# Side-chain substitutions in a minibinder for a leucine-rich repeat protein

The target is a leucine-rich repeat domain-containing protein from Eubacteriales, possibly just one domain of it. Its site spans loops, strands and a little helix, mixing charged and aromatic side chains.

Target sequence: MQLEYDIRDDKTAVITRIPQPEAVIVLPSFVEGCPVTEIGTDVISLGKKSIAREIVLPETLIKISERAFTDLRYLKKLSLPAGLKEIADFGIFTCPDLTELYIPASVVTFGQCAFGYMYEHARAYKLNYFTLLCEKDSQAEKYAKEQKIVYRNI

Starting binder, 63 residues: DLLELLEEISKNPSDEFEIFFKYNVNRLKHLESREDVDDEDIEEFIEEIYEDAKEILERIKKQ

Co-folded model of the target and the binder:
Amino acid sequence: MQLEYDIRDDKTAVITRIPQPEAVIVLPSFVEGCPVTEIGTDVISLGKKSIAREIVLPETLIKISERAFTDLRYLKKLSLPAGLKEIADFGIFTCPDLTELYIPASVVTFGQCAFGYMYEHARAYKLNYFTLLCEKDSQAEKYAKEQKIVYRNI
Amino acid sequence: DLLELLEEISKNPSDEFEIFFKYNVNRLKHLESREDVDDEDIEEFIEEIYEDAKEILERIKKQ
């Protein structure tokens, strides 16, 4: 699977594009010896046309950027790593088959409609049958309470 | 045309328009620069965005 990326001045990497997403996407922890710390804005250009059903994010990942995982109509599983800190605006958005998502307690920054929402008919609305799995007292729990997203502690 | 609809909607700012703009318009602008997105794909996005803009404007007019 082809990946496009940028190496930053601090020797971290951003995955900027996945031109031909496969059904199972396993992203590397390192590119050119640099840790992958970010999934870039609009990393999958044509989410509606993607066949992706599972995405495994690298253990090195710190941030999911704006609209990274959007319109992935067949996505059923998204594995978030324990070091993840931020999910930006629309970071995990319009993924109707993703009925469960575990968000580790390390995630402390959530953007607008960061997860649990769908866009249709010119409106964002909460997904039916979506359940957040999170630790008690995590920022993910706080976000779900504020947004009235169904959640369960684990 | 889409620009005319966006100008008309912007006279009545709303949470729906803010989300529409951040999600759809910014995405279109970003994807127009991409090599893996051809002209037909861009035309489909513009048509989808245009229909969504019309829905937002109709809701504004009903208020």

All structures and binding outcomes here are computed predictions, not measurements. Each variant is compared with its parent, the best design so far. Substituted residues belong to the binder, and the residues they contact belong to the target.

## The charged contacts of helix 2 and the loop

The form with glutamate in place of Arg27, valine in place of Leu31, lysine in place of Arg34 and glutamine in place of Ile56 is predicted to grip the target far less tightly. No reliable pose emerges. One plausible cause is charge reversal at 27, where arginine pairs with the target's Asp71 and lies against Asp42.

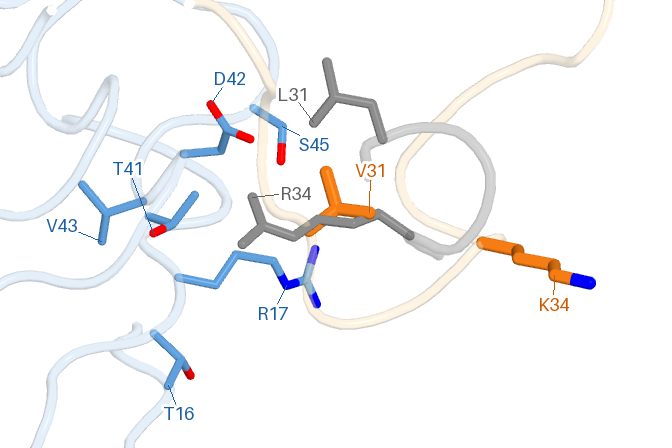
Lysine 34 and valine 31, laid onto the parent's pose near target Thr16, Arg17, Asp42 and Ser45, with old side chains gray, new ones orange and target residues blue. Each close-up shows one of several predicted models, with close polar atoms joined by dashes; the text counts only contacts that most of the models share.

Due to proline in place of both Glu16 and Asp41, lysine in place of Arg27 and tyrosine in place of Asp36, the modelled interaction is severely undermined. Salt bridges to the target's Arg123, Lys49, Asp71 and Arg17 disappear. Both prolines also fall in helices, which they may distort.

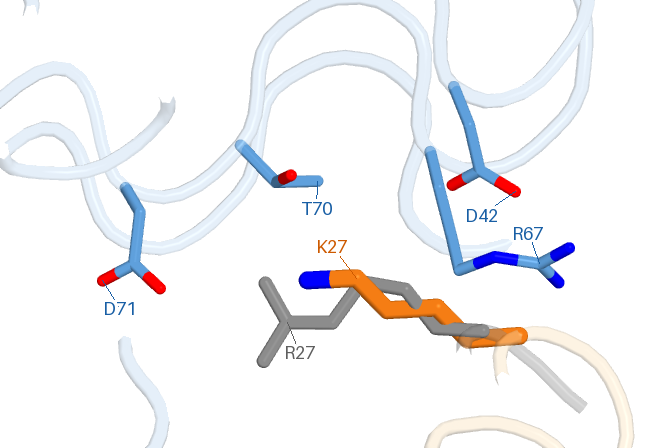
Lysine in place of Arg27, with target Asp42, Arg67, Thr70 and Asp71.

As a result of tryptophan in place of Asp36 and asparagine in place of Glu55, predicted affinity decreases sharply. Tryptophan lies against the target's Arg17 and Ser45 but cannot reproduce aspartate's salt bridge to Arg17. Asn55 only grazes His121 and Ala122.

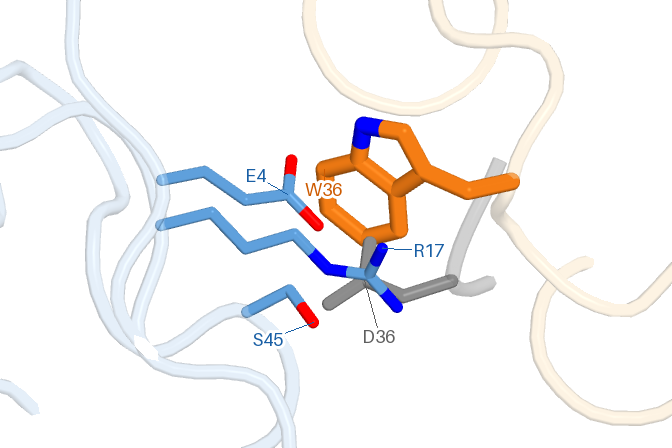
Tryptophan in place of Asp36 near target Glu4, Arg17 and Ser45, with the parent laid onto the new pose.

The form with glutamate in place of Asp15, aspartate in place of Glu18, lysine in place of Arg27 and isoleucine in place of Glu55 is predicted to grip more tightly. Lys27 trades the Asp71 salt bridge for hydrogen bonds to the target's Thr70 and Ser45 backbone. Ile55 covers Ala122 as well as His121, while residues 15 and 18 merely brush Gln112. Credit cannot be divided, but all four substitutions pass into the new parent.

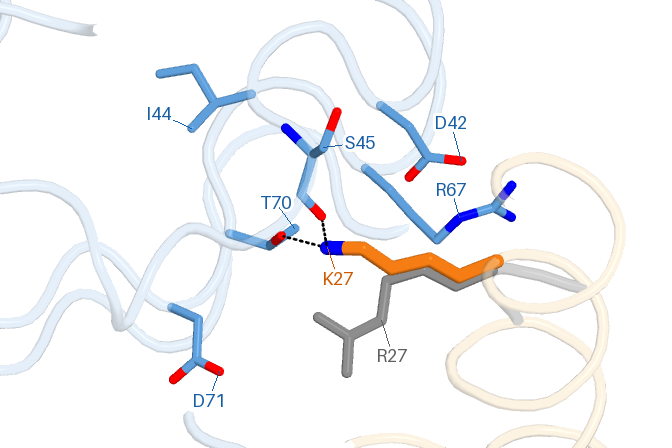
Lysine in place of Arg27, with target Asp42, Ser45, Arg67, Thr70 and Asp71.

## Helix 2 and the target's aromatic patch

Due to valine in place of Asp18, glutamine in place of Lys22, glutamate in place of Asp41 and alanine in place of Asp52, the modelled interaction is undermined. Gln22 keeps the target's Phe90 and Gln112 but loses a backbone hydrogen bond with Arg67. The longer Glu41 switches its salt bridge from Lys49 to Arg17.

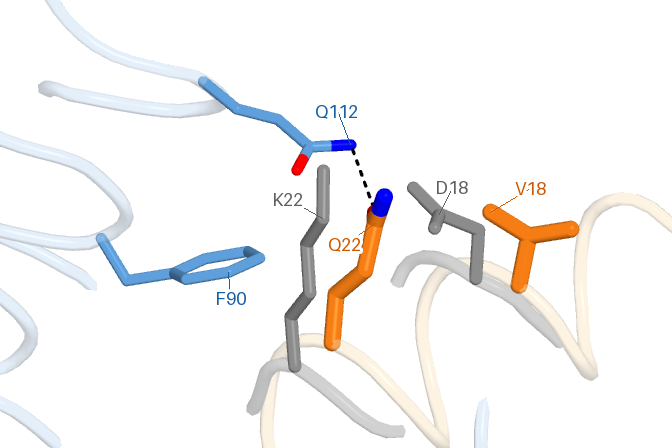
Glutamine 22 and valine 18, with target Phe90 and Gln112.

As a result of glutamine in place of Asn24 and phenylalanine in place of Leu31, predicted affinity decreases. Gln24 rests on the target's Tyr119 without asparagine's hydrogen bond. Phe31 adds contact with Asp42, but its bulk may disturb its neighbours, since the binder's Lys27 and Arg34 lose hydrogen bonds.

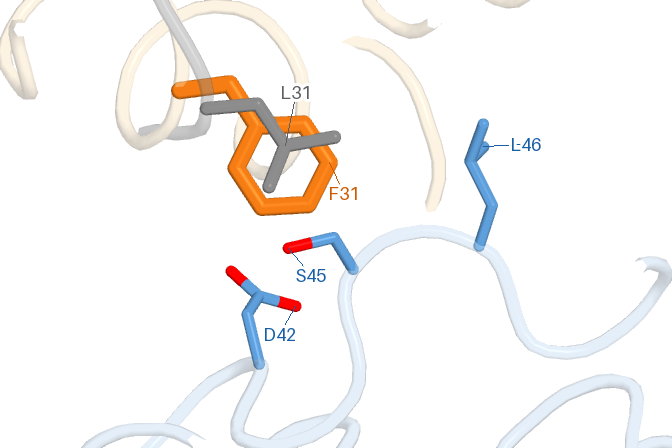
Phenylalanine in place of Leu31, with target Asp42, Ser45 and Leu46.

The form with valine in place of Ile19, asparagine in place of Lys22, aspartate in place of Glu44 and glutamate in place of Arg59 is expected to grip less tightly. Val19 keeps isoleucine's partners. Asn22 loses the bond to the target's Arg67, the shorter Asp44 gives up its Lys49 salt bridge, and Glu59 leaves His121 and Arg123.

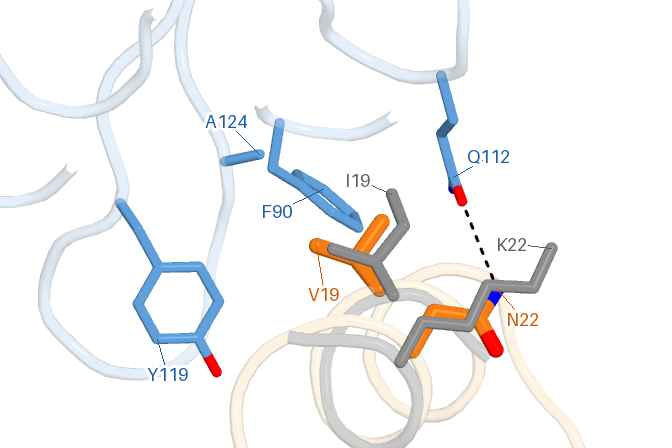
Valine 19 and asparagine 22, with target Phe90, Gln112, Tyr119 and Ala124.

Due to arginine in place of both Glu16 and Lys27, tyrosine in place of Asp36 and glutamate in place of Asp41, the computed interaction is undermined. Arg27 regains the target's Asp71 but drops lysine's hydrogen bonds. Positions 16 and 36 forfeit their salt bridges to Arg123 and Arg17, although Glu41 picks up the latter.

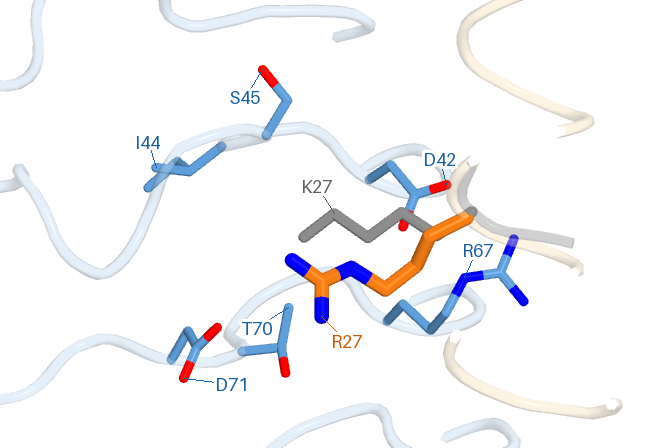
Arginine in place of Lys27, with target Asp42, Ser45, Arg67, Thr70 and Asp71.

As a result of phenylalanine in place of His30 and serine in place of Arg59, predicted affinity decreases. Phenylalanine still meets the target's Asp42 but has no polar group to hydrogen-bond with it. Serine is probably too short to reach the His121 backbone.

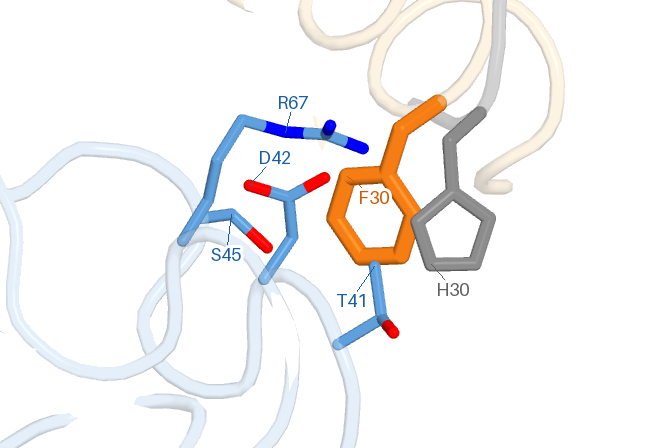
Phenylalanine in place of His30, with target Thr41, Asp42, Ser45 and Arg67.

The form with valine in place of Tyr23 and glycine in place of Glu35 is predicted to grip more tightly. Valine retains the target's Phe90, Phe93 and Tyr119 while releasing Arg67 and Thr70, and the binder's Lys27 also lets go of Thr70. Position 35 has no lasting contact before or after, though the binder's Leu31 now reaches Leu46. Valine may fit the aromatic patch more easily, or glycine may relax the loop. This variant becomes the parent.

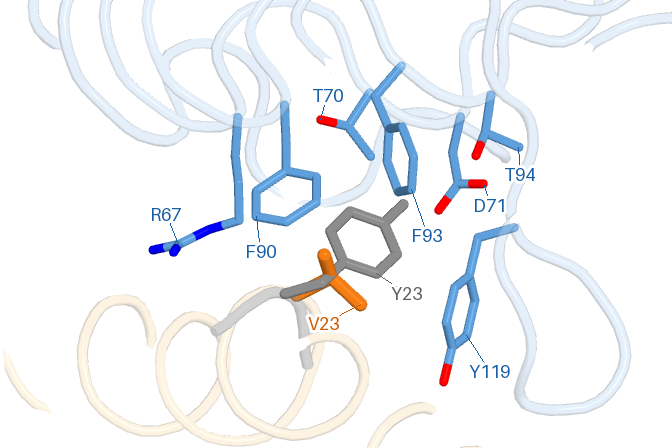
Valine in place of Tyr23, with target Arg67, Thr70, Phe90, Phe93 and Tyr119.

## Helices 2 and 3 along the target's loops

Due to histidine in place of Arg34 and threonine in place of Ile56, the modelled interaction is undermined. Arginine hydrogen-bonds to the target's Ser45 and the Thr16 and Asp42 backbones, whereas the shorter histidine holds nothing. Thr56 keeps only a trace of the Ala122 contact.

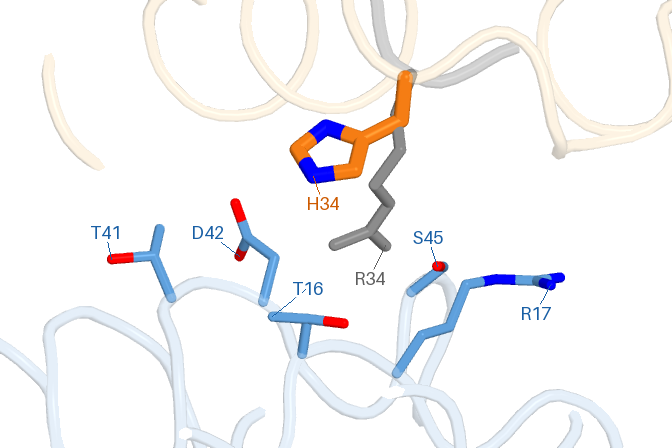
Histidine in place of Arg34, with target Thr16, Arg17, Asp42 and Ser45.

As a result of histidine in place of Lys27 and leucine in place of Ile60, predicted affinity decreases steeply. The binder docks differently, with His27 on the target's Tyr119 instead of Asp42, Ser45 and Arg67. Position 60 stays out of steady contact, so losing lysine is the likelier cause.

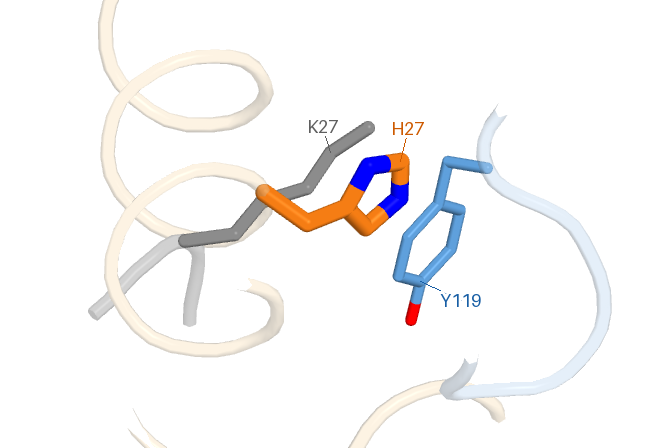
Histidine in place of Lys27 beside target Tyr119, with the parent laid onto the new pose.

The form with methionine in place of Val37 and threonine in place of Ile55 is predicted to grip about as tightly. Methionine takes over valine's contact with the target's Leu46, and threonine keeps Ala122 while losing His121. Both positions seem to have some latitude, and the parent is retained.

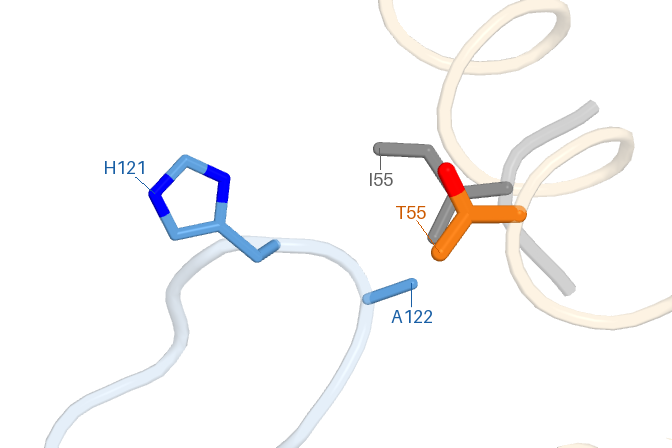
Threonine in place of Ile55, with target His121 and Ala122.

Due to tyrosine in place of Glu16, serine in place of Lys22, glutamate in place of Lys27 and leucine in place of Asp41, the computed interaction is badly undermined. The pose changes, and the salt bridges to the target's Arg123 and Lys49 vanish. Ser22 holds only Gln112, while Glu27, possibly repelled by Asp42, ends up on Tyr119.

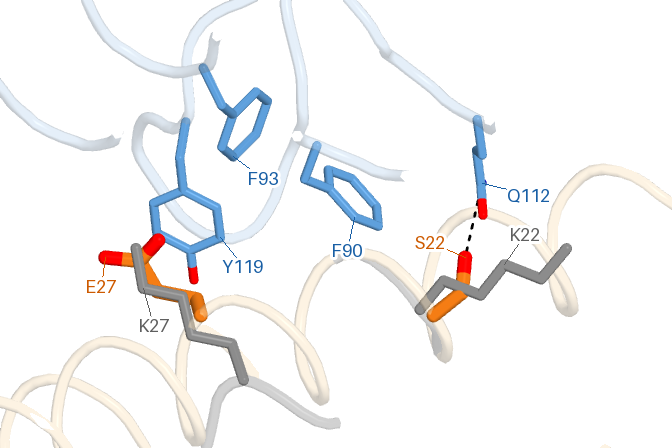
Glutamate 27 and serine 22 near target Phe90, Phe93, Gln112 and Tyr119, with the parent laid onto the new pose.

As a result of threonine in place of Lys27 and tyrosine in place of Ile55, predicted affinity decreases greatly. Without a dependable pose, contacts cannot explain the loss. Threonine lacks lysine's reach and charge, and tyrosine might crowd the target's His121 and Ala122.

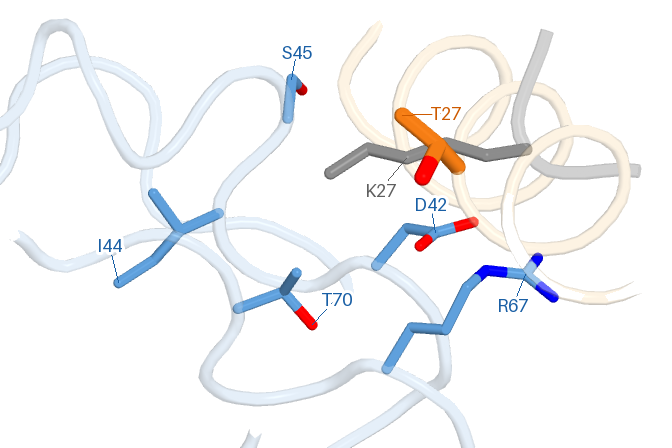
Threonine in place of Lys27, laid onto the parent's pose near target Asp42, Ser45, Arg67 and Thr70.

The form with glutamine in place of Asp18, leucine in place of Ile19, isoleucine in place of Arg34 and lysine in place of Arg59 is expected to grip far less tightly. Leu19 keeps its hydrophobic partners, but Ile34 cannot form arginine's hydrogen bonds. Lys59 loses the target's His121 backbone while staying near the like-charged Arg123, and the binder's His30 loses its bond to Asp42.

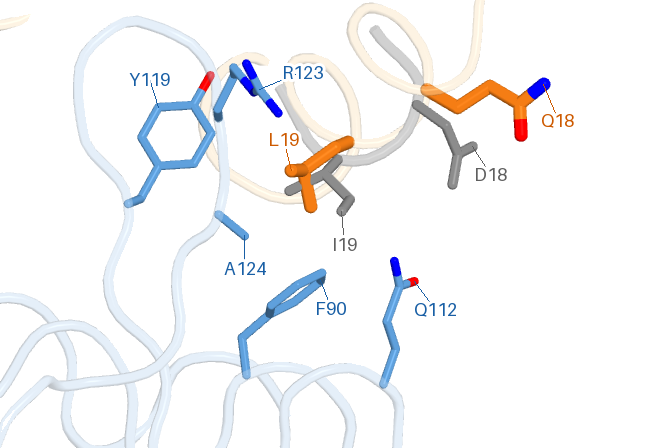
Leucine 19 and glutamine 18, with target Phe90, Gln112, Tyr119, Arg123 and Ala124.

Due to tyrosine in place of Asp18 and serine in place of Asp52, the modelled interaction is strongly undermined. The binder shifts, Tyr18 finds no stable partner, and Ser52 hydrogen-bonds to the target's Arg123 instead of resting on Ala122. These modest local changes do not explain so large a loss.

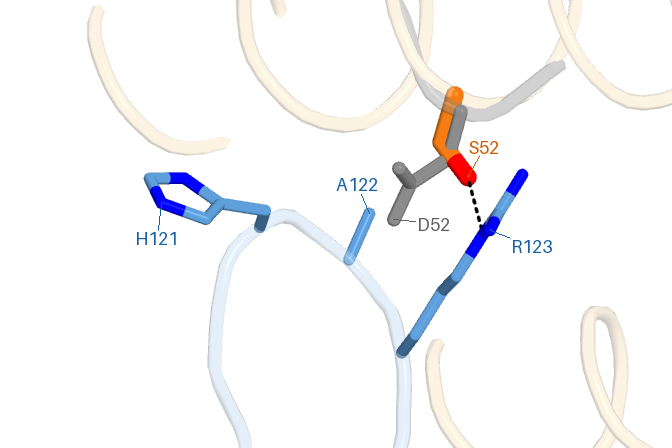
Serine in place of Asp52 near target His121, Ala122 and Arg123, with the parent laid onto the new pose.

## The whole interface

The best design has a confidently predicted interface and differs from the start by Glu15, Asp18, Val23, Lys27, Gly35 and Ile55.

Final sequence: DLLELLEEISKNPSEEFDIFFKVNVNKLKHLESRGDVDDEDIEEFIEEIYEDAKIILERIKKQ

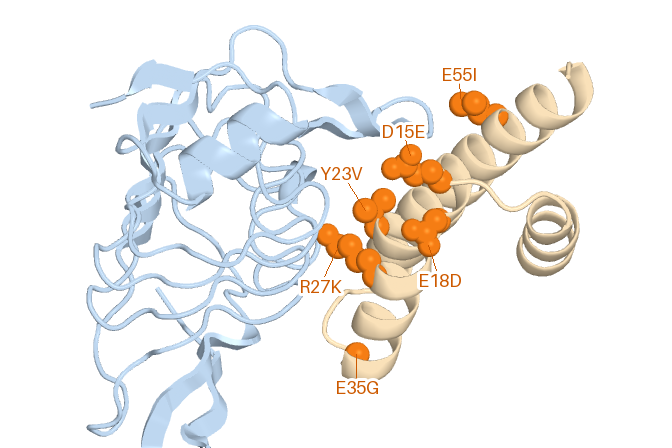
The final complex, with the target pale blue, the binder pale orange and side chains that differ from the start as orange spheres.

Because substitutions come in groups, each preference is an inference. The predictions favor compact hydrophobic side chains at binder positions 19 and 23, against the target's Phe90 and Tyr119. Nonpolar residues at 31, 37 and 45 cover its Leu46, and isoleucines at 55 and 56 cover Ala122, with threonine apparently tolerated at 55.

They also favor lysine at 27 and hydrogen-bonding side chains nearby: the binder's Lys22, Asn24, His30 and Arg34, plus Arg59 on helix 3. Acids at 16, 36, 41, 44 and 48 complement the target's Arg123, Arg17, Lys49 and Lys48.

Going by these predictions, avoid acidic or short residues at 27, aromatics in place of Asp36, prolines within the helices, and replacements for Arg34 or Arg59 that give up their bonds to the target's backbone.